User: The target is a fibronectin type-III domain-containing protein from Marinilabiliaceae, possibly just one domain of it.

Target sequence: MEKTKYWLMALVITVLLGCEKMEDNYEQYISHRIYSPKVMDLTAHIGYKTALLEWTNPAGDMAQKIEIVYDDVLIHSEELISSYQLTDLELKGYQVFVYTIDQHGNRSVPAQVYIFPSGEEE

Starting binder: SEELAFEYLFFIIEMLRDQGFDDELLDELEANLKEAREKGELEEAMEDIRERALEEAGDNPEKVSFIKEQFENFRRFLRSQ

Modelled complex:
């Protein structure tokens, strides 16, 4: 859990040694995290204890995978899918996050949608 | 059911909290919603939350749009019951 913090500190030190504009690059590395490109137009279509998530993936080759997170559930896709159906949902509110993952394992900033599944069967 | 409708209104209050609405206002709305649930005053509670959230949003177009969207979704949920 704390290993990422030490890795980031080591990265900062390495950059400081190699840059002509050290202060600008140092502040950039400290203030920036490396992010995969974010999905766009995330929407949800509510059904009986279900939600169909749909989105537009970013252009280019950077994003390669998808992760979907809500409550304590993590759904990981090795493919750059653009939709996913959540099933067996409880009758309550969820905040759902969708990330892309790049080839280096960096997550995007999440796209987010609020859902409340239908409880009525037809 | 009316019980699920009240749970949805509690969820809307938490959405507003996530969107940066004033915590003191939202705590008051939550307390009022708990009382409304005990009295079965669903429509009155819904309008109170909507009106007070819009008042807090003021002229902020993103907050106003968000509130309107969430209450449109809530009304759709009620119709699907």
């Amino acid at each position: 859990m704390e290993k990422t913090k030490y890795w980031l500190m080591a990265l900062v030190i390495t950059v400081l040694l190699g840059c002509e504009k050290m202060e600008d690059n140092y502040e950039q590395y400290i203030s920036h995290r490396i992010y995969s490109p974010k999905v766009m137009d995330l929407t949800a279509h509510i059904g009986y204890k279900t939600a169909l998530l749909e989105w537009t993936n970013p252009a280019g080759d950077m994003a390669q995978k998808i992760e979907i997170v809500y409550d304590d559930v993590l759904i990981h896709s090795e493919e750059l899918i653009s939709s996913y159906q959540l099933t067996d949902l409880e009758l309550k509110g969820y905040q759902v996050f969708v990330y892309t993952i790049d080839q280096h394992g960096n997550r995007s900033v999440p796209a987010q949608v609020y859902i409340f599944p239908s409880g009525e069967e037809e | 059911s009316e019980e699920l409708a009240f749970e949805y209104l509690f969820f809307i209050i938490e959405m507003l909290r996530d969107q940066g609405f004033d915590d003191e206002l939202l705590d008051e709305l939550e307390a009022n919603l708990k009382e409304a649930r005990e009295k079965g005053e669903l429509e009155e509670a819904m309008e109170d939350i909507r009106e007070r959230a819009l008042e807090e949003a003021g002229d902020n177009p993103e907050k106003v749009s968000f509130i309107k969207e969430q209450f449109e979704n809530f009304r759709r949920f009620l119709r699907s019951q």

How does this minibinder sit?

Reply: Its first and fourth helices meet the target around two aromatic residues, Y114 and F116. Binder E7, Y8 and F77 lie against F116, while M15 and F66 rest on Y114, to which D18 and Q19 hydrogen-bond. Binder F11 spans both rings and target G93 and Y94. At the edges, binder L4 meets target L91, and binder Q81 meets target E120. All structures and binding changes here are computed predictions, not measurements.

User: The first candidate is L4F, changing the leucine that touches target L91. What happens?

Reply: Predicted binding is reduced. The phenylalanine still meets L91 but finds no new partner, so its extra bulk apparently offers nothing.

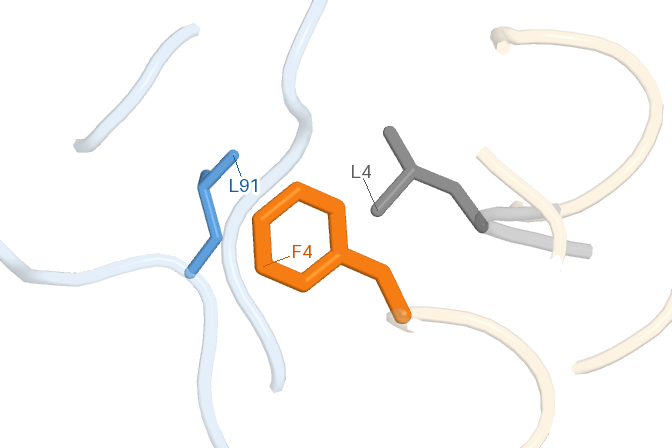
L4F beside target L91, with the old side chain gray, the new one orange and target residues blue. Only one of the repeated predictions is pictured each time, with dashes for its possible hydrogen bonds; the description keeps to bonds found in a majority of the models.

User: What about E7H, Y8I and F77L together? All three original residues contact target F116.

Reply: The calculation strongly disfavors them and gives no reliable placement for the binder. Losing two aromatic neighbors of F116 may be costly, but no single change can be blamed.

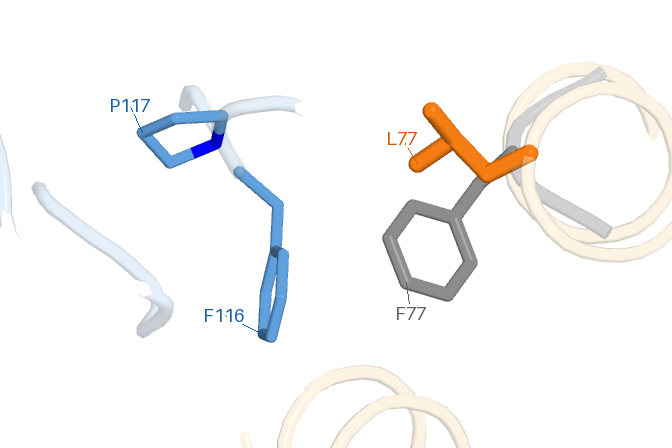
F77L overlaid on the earlier pose, with target F116 and P117.

User: And F77Q alone, replacing the ring against target F116 with an amide?

Reply: Predicted binding is greatly reduced. The binder adopts a different pose, with Q77 touching target I46 and I115 and hydrogen-bonding to the backbone of Y114 and F116. Those bonds seem a poor substitute for aromatic packing.

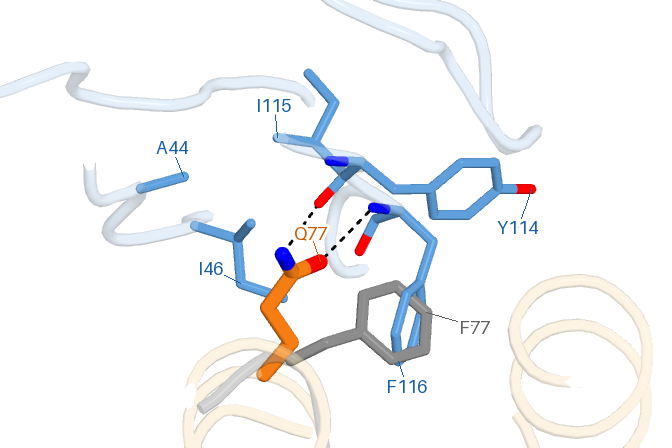
F77Q with the old binder overlaid on the new pose, near target I46, Y114, I115 and F116.

User: Binder F11 lies across target G93, Y94, Y114 and F116. How does F11Y fare?

Reply: It is heavily disfavored by the calculation, and no dependable pose emerges. Tyrosine adds only a hydroxyl, which suggests a snug site with no room or partner for a polar tip.

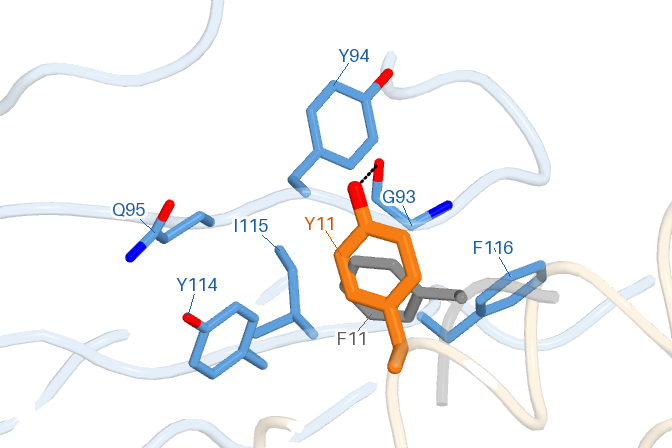
F11Y among target G93, Y94, Y114 and F116.

User: What does F77W do in place of the phenylalanine on target F116?

Reply: Predicted binding is improved, making this the running best. W77 keeps the F116 contact and hydrogen-bonds to the target backbone at F116 and P117, while binder Q81 gains a bond to the backbone of target G119. Tryptophan probably suits this spot because it combines a broad aromatic face with a hydrogen-bond donor.

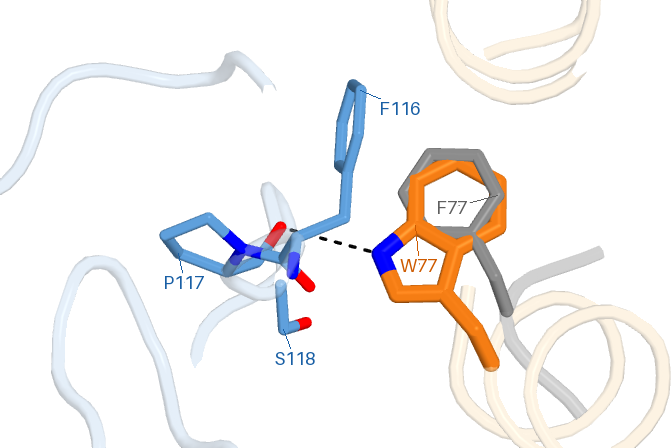
F77W beside target F116, P117 and S118.

User: With W77 carried forward, what about Y8D? That tyrosine also leans on target F116.

Reply: Predicted binding is sharply reduced, leaving the binder's position uncertain. A short, charged aspartate is unlikely to cover a hydrophobic ring as tyrosine does.

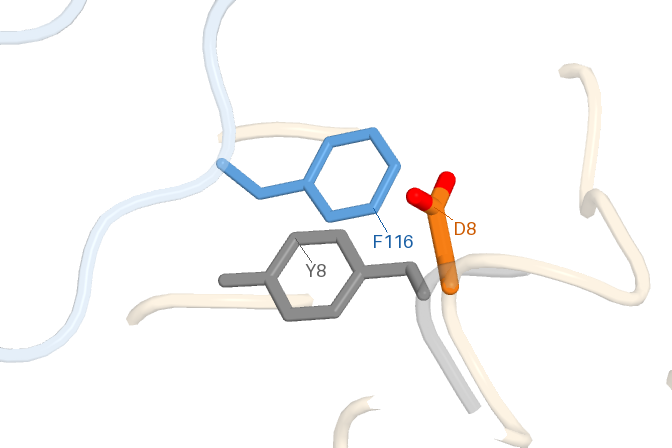
Y8D overlaid on the earlier pose, with target F116.

User: Binder E69 has no consistent contact with the target. What comes of E69Q?

Reply: Predicted binding is essentially unchanged, and the running best stays. Q69 finds no lasting partner either, so the charge here seems to matter little.

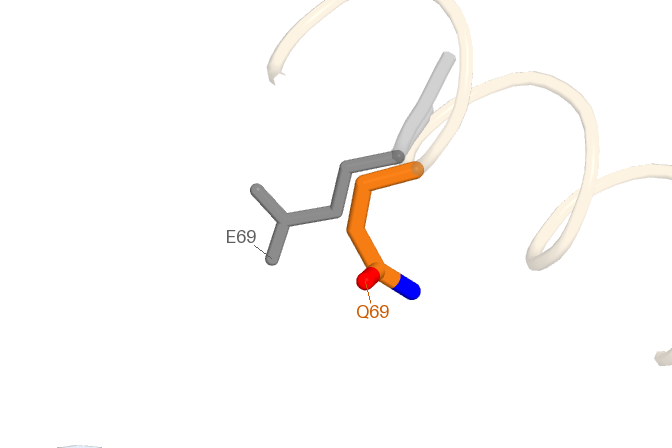
E69Q, with no target residue close enough to draw.

User: Next come D18P, Q19E and Q70E. In the running best, D18 grazes target Q95 and Y114, Q19 hydrogen-bonds to Y114, and Q70 has no regular contact.

Reply: The calculation disfavors this candidate. All three new residues only brush Y114, and the hydrogen bond from position 19 is gone. Proline may also disturb the first helix, though the effects cannot be separated.

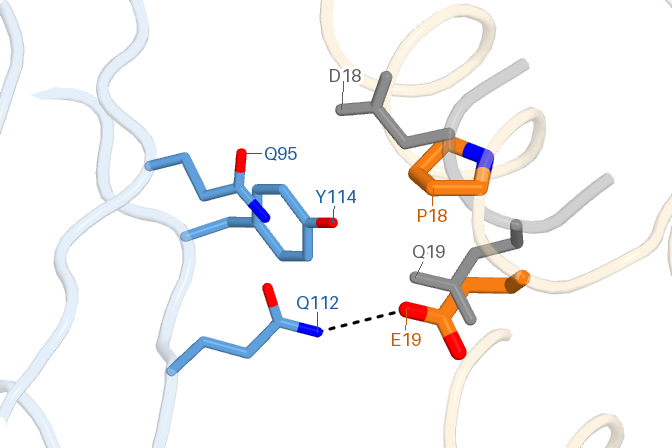
D18P and Q19E near target Q95, Q112 and Y114.

User: How about M15A, F66H and Q81N? M15 and F66 rest on target Y114, while Q81 touches target E120 and hydrogen-bonds to S118 and the G119 backbone.

Reply: Together they leave predicted binding much reduced, with no trustworthy pose. Thinner hydrophobic cover on Y114 is one possible cause, but the shorter side chain at 81 could also contribute.

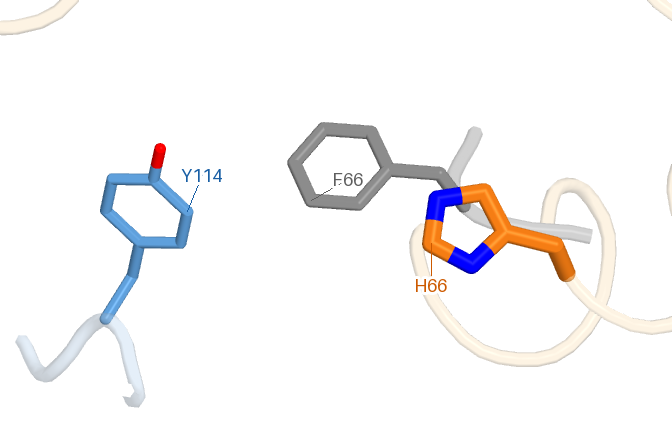
F66H overlaid on the earlier pose, with target Y114.

User: Binder E7 sits against target F116. What is the result of E7V?

Reply: The calculation strongly disfavors it and cannot place the binder with confidence. Glutamate's longer chain may lie along the ring in a way that short, branched valine cannot. Valine is also a poorer helix former.

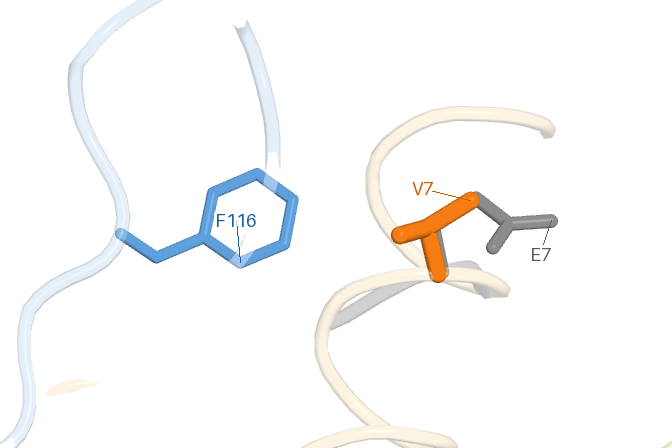
E7V overlaid on the earlier pose, with target F116.

User: And L4K, at the leucine next to target L91?

Reply: Here predicted binding is reduced. K4 still touches L91 and even hydrogen-bonds to its backbone, so the contacts do not explain the loss. Leucine's compact hydrophobic shape may simply fit better than lysine or phenylalanine.

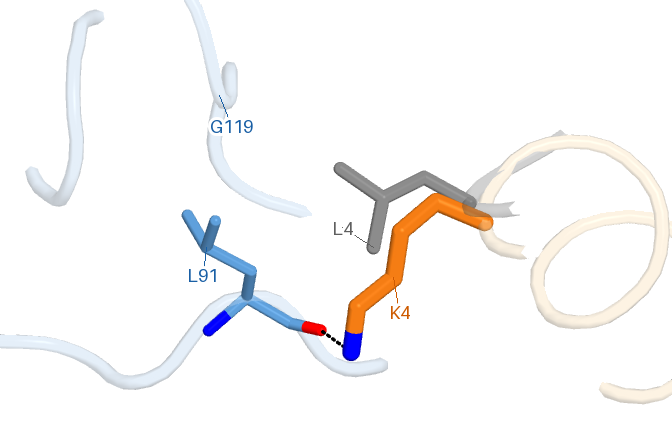
L4K near target L91 and G119.

User: Consider E7Q, F66L and W77M. E7 and W77 contact target F116, W77 also bonds to the backbone there and at P117, and F66 contacts target Y114.

Reply: This combination is strongly disfavored by the calculation, and the pose becomes unreliable. It removes an aromatic partner from each target ring, along with tryptophan's hydrogen-bond donor, and any of these losses could matter.

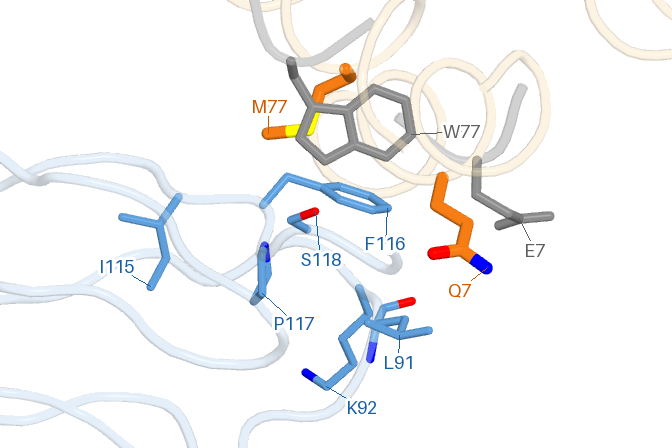
W77M and E7Q overlaid on the earlier pose, near target L91, F116 and P117.

User: Binder Q19 hydrogen-bonds to target Y114. How does Q19I compare?

Reply: Predicted binding is about the same, and the change is not kept. I19 makes no persistent target contact, which suggests that the hydrogen bond is dispensable.

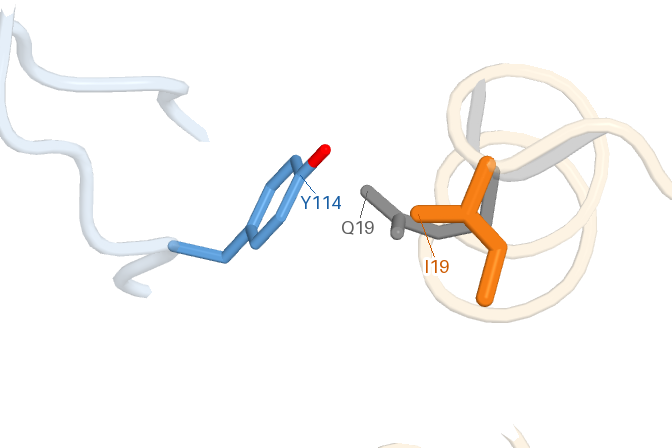
Q19I beside target Y114.

User: What about Y8V, M15L and Q81H? Y8 meets target F116, M15 meets target Y114, and Q81 reaches target S118, G119 and E120.

Reply: Predicted binding is greatly reduced, with no credible placement. As with Y8D, the ring at position 8 is lost, but the accompanying changes prevent a firm attribution.

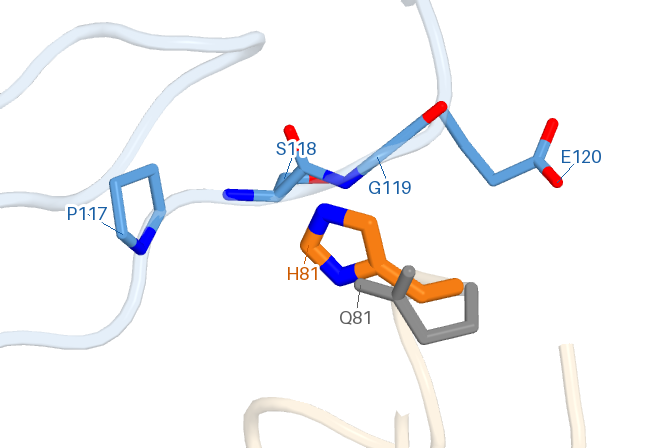
Q81H overlaid on the earlier pose, with target P117 through E120.

User: Binder W77 lies on target F116 and bonds to the backbone of F116 and P117. What does W77I do?

Reply: The calculation disfavors it by a wide margin and settles on no reliable pose. Isoleucine has neither the flat ring nor the donor, so hydrophobicity alone appears insufficient here.

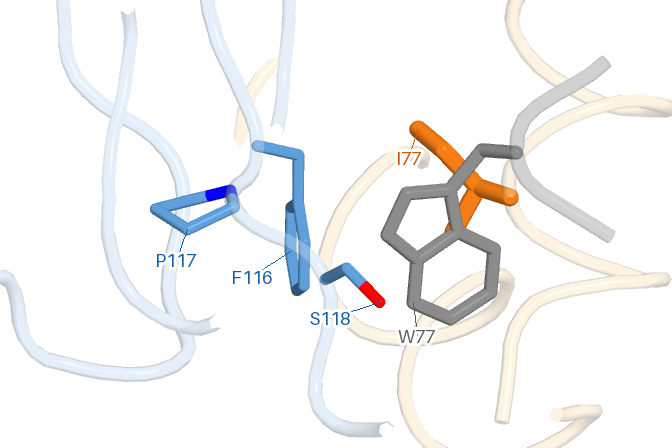
W77I overlaid on the earlier pose, with target F116, P117 and S118.

User: Now E7K, F11Y and M15Y. E7 touches target F116, M15 touches target Y114, and F11 spans both plus G93 and Y94.

Reply: Predicted binding is far weaker. The pose shifts, with K7 and Y11 on F116, while Y15 moves to target L91 and bonds to the P117 backbone. None of them holds Y114. F11Y is heavily disfavored on its own, so it may account for much of this.

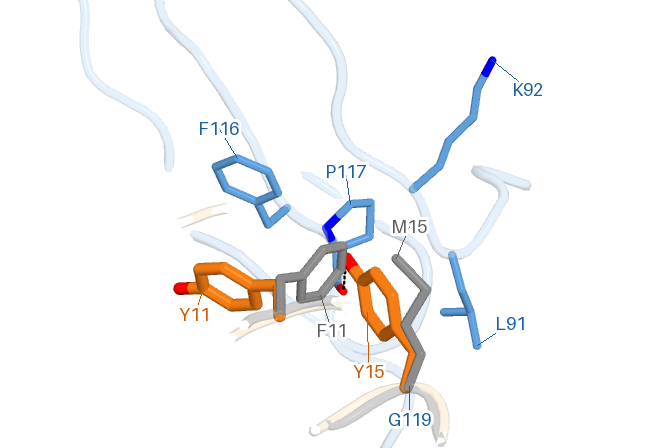
F11Y and M15Y with the old binder overlaid on the new pose, near target L91, F116 and P117.

User: What of E14K, M15S and S80M? E14 has no stable contact, M15 rests on target Y114, and S80 skims target S118 and E120.

Reply: The calculation favors this candidate, and all three changes join W77 in the running best. K14 grazes target Q95, S15 still meets Y114, and M80 packs against target I46 and S118. Binder L4 also reaches target F116, while Q81 loses its G119 bond and E120 contact. Methionine's reach to hydrophobic I46 is a plausible source of the gain, but no candidate isolates it.

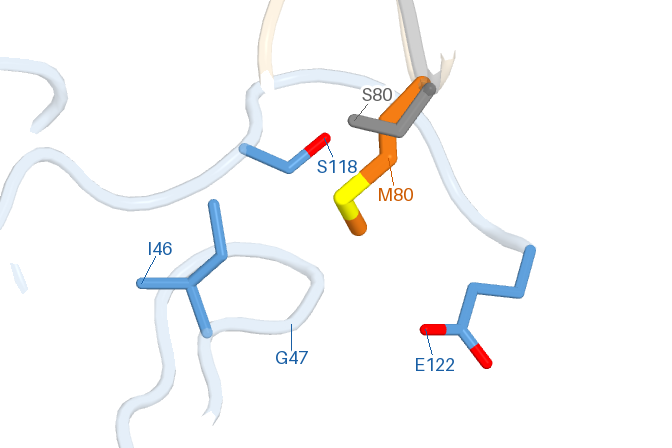
S80M near target I46, G47, S118 and E122.

User: From there, how do L4I, F11K and S15F fare? L4 contacts target L91 and F116, F11 covers target G93, Y94, Y114 and F116, and S15 contacts Y114.

Reply: Predicted binding is severely reduced, and the binder has no well-defined position. A charge at the largely hydrophobic site of F11 is a likely problem, though a bulky ring at 15 or the altered branching at 4 could add to it.

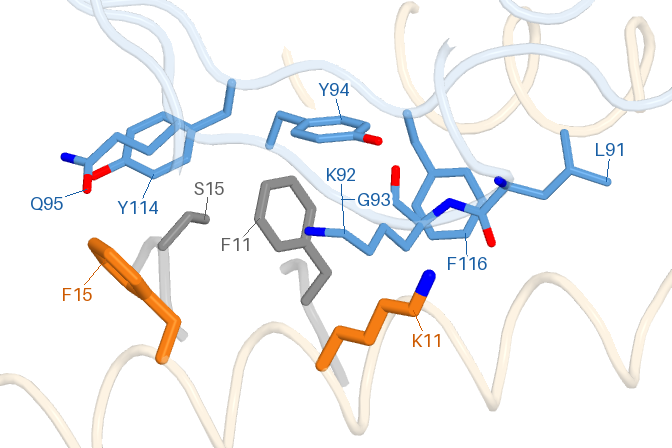
F11K and S15F overlaid on the earlier pose, near target G93, Y94, Y114 and F116.

User: Binder F66 presses against target Y114. What happens with F66Q?

Reply: It is strongly disfavored by the calculation, with no convincing pose. A flexible polar amide probably cannot replace the phenyl ring's packing on Y114.

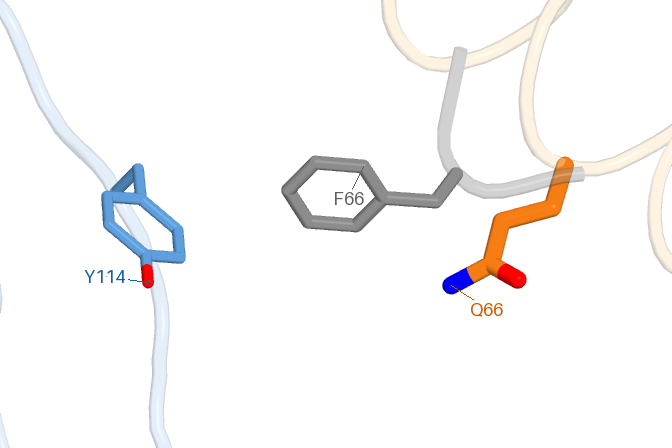
F66Q overlaid on the earlier pose, with target Y114.

User: Which design comes out best overall?

Reply: The one carrying E14K, M15S, F77W and S80M. Its predicted binding is much improved over the start, and its interface is modelled with confidence.

Final binder: SEELAFEYLFFIIKSLRDQGFDDELLDELEANLKEAREKGELEEAMEDIRERALEEAGDNPEKVSFIKEQFENFRRWLRMQ

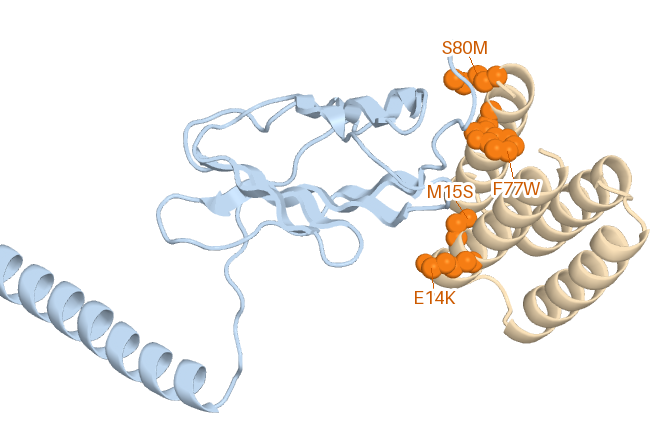
The final complex, with the target pale blue, the binder pale orange and side chains that differ from the start as orange spheres.

User: So what does this target want from a binder?

Reply: The predictions favor aromatic packing around target Y114 and F116. On the binder, that means phenylalanine at 11 spanning both, phenylalanine at 66 against Y114, and tyrosine at 8 against F116. At 77 they favor tryptophan, which packs on target F116 and, in the final design, I46, while hydrogen-bonding to the backbone.

Around that core, leucine is preferred at 4 and glutamate over valine at 7. Methionine at 80 reaches target I46 and S118, although its support comes only in combination with K14 and S15. Position 15 can be small in that setting, and positions 19 and 69 tolerate the single changes tried.

The predictions argue against replacing the core rings with polar or aliphatic side chains, or adding even a hydroxyl at 11. A new hydrogen bond is favored in W77, where aromatic packing remains, but does not make up for losing the ring in Q77 or the leucine in K4.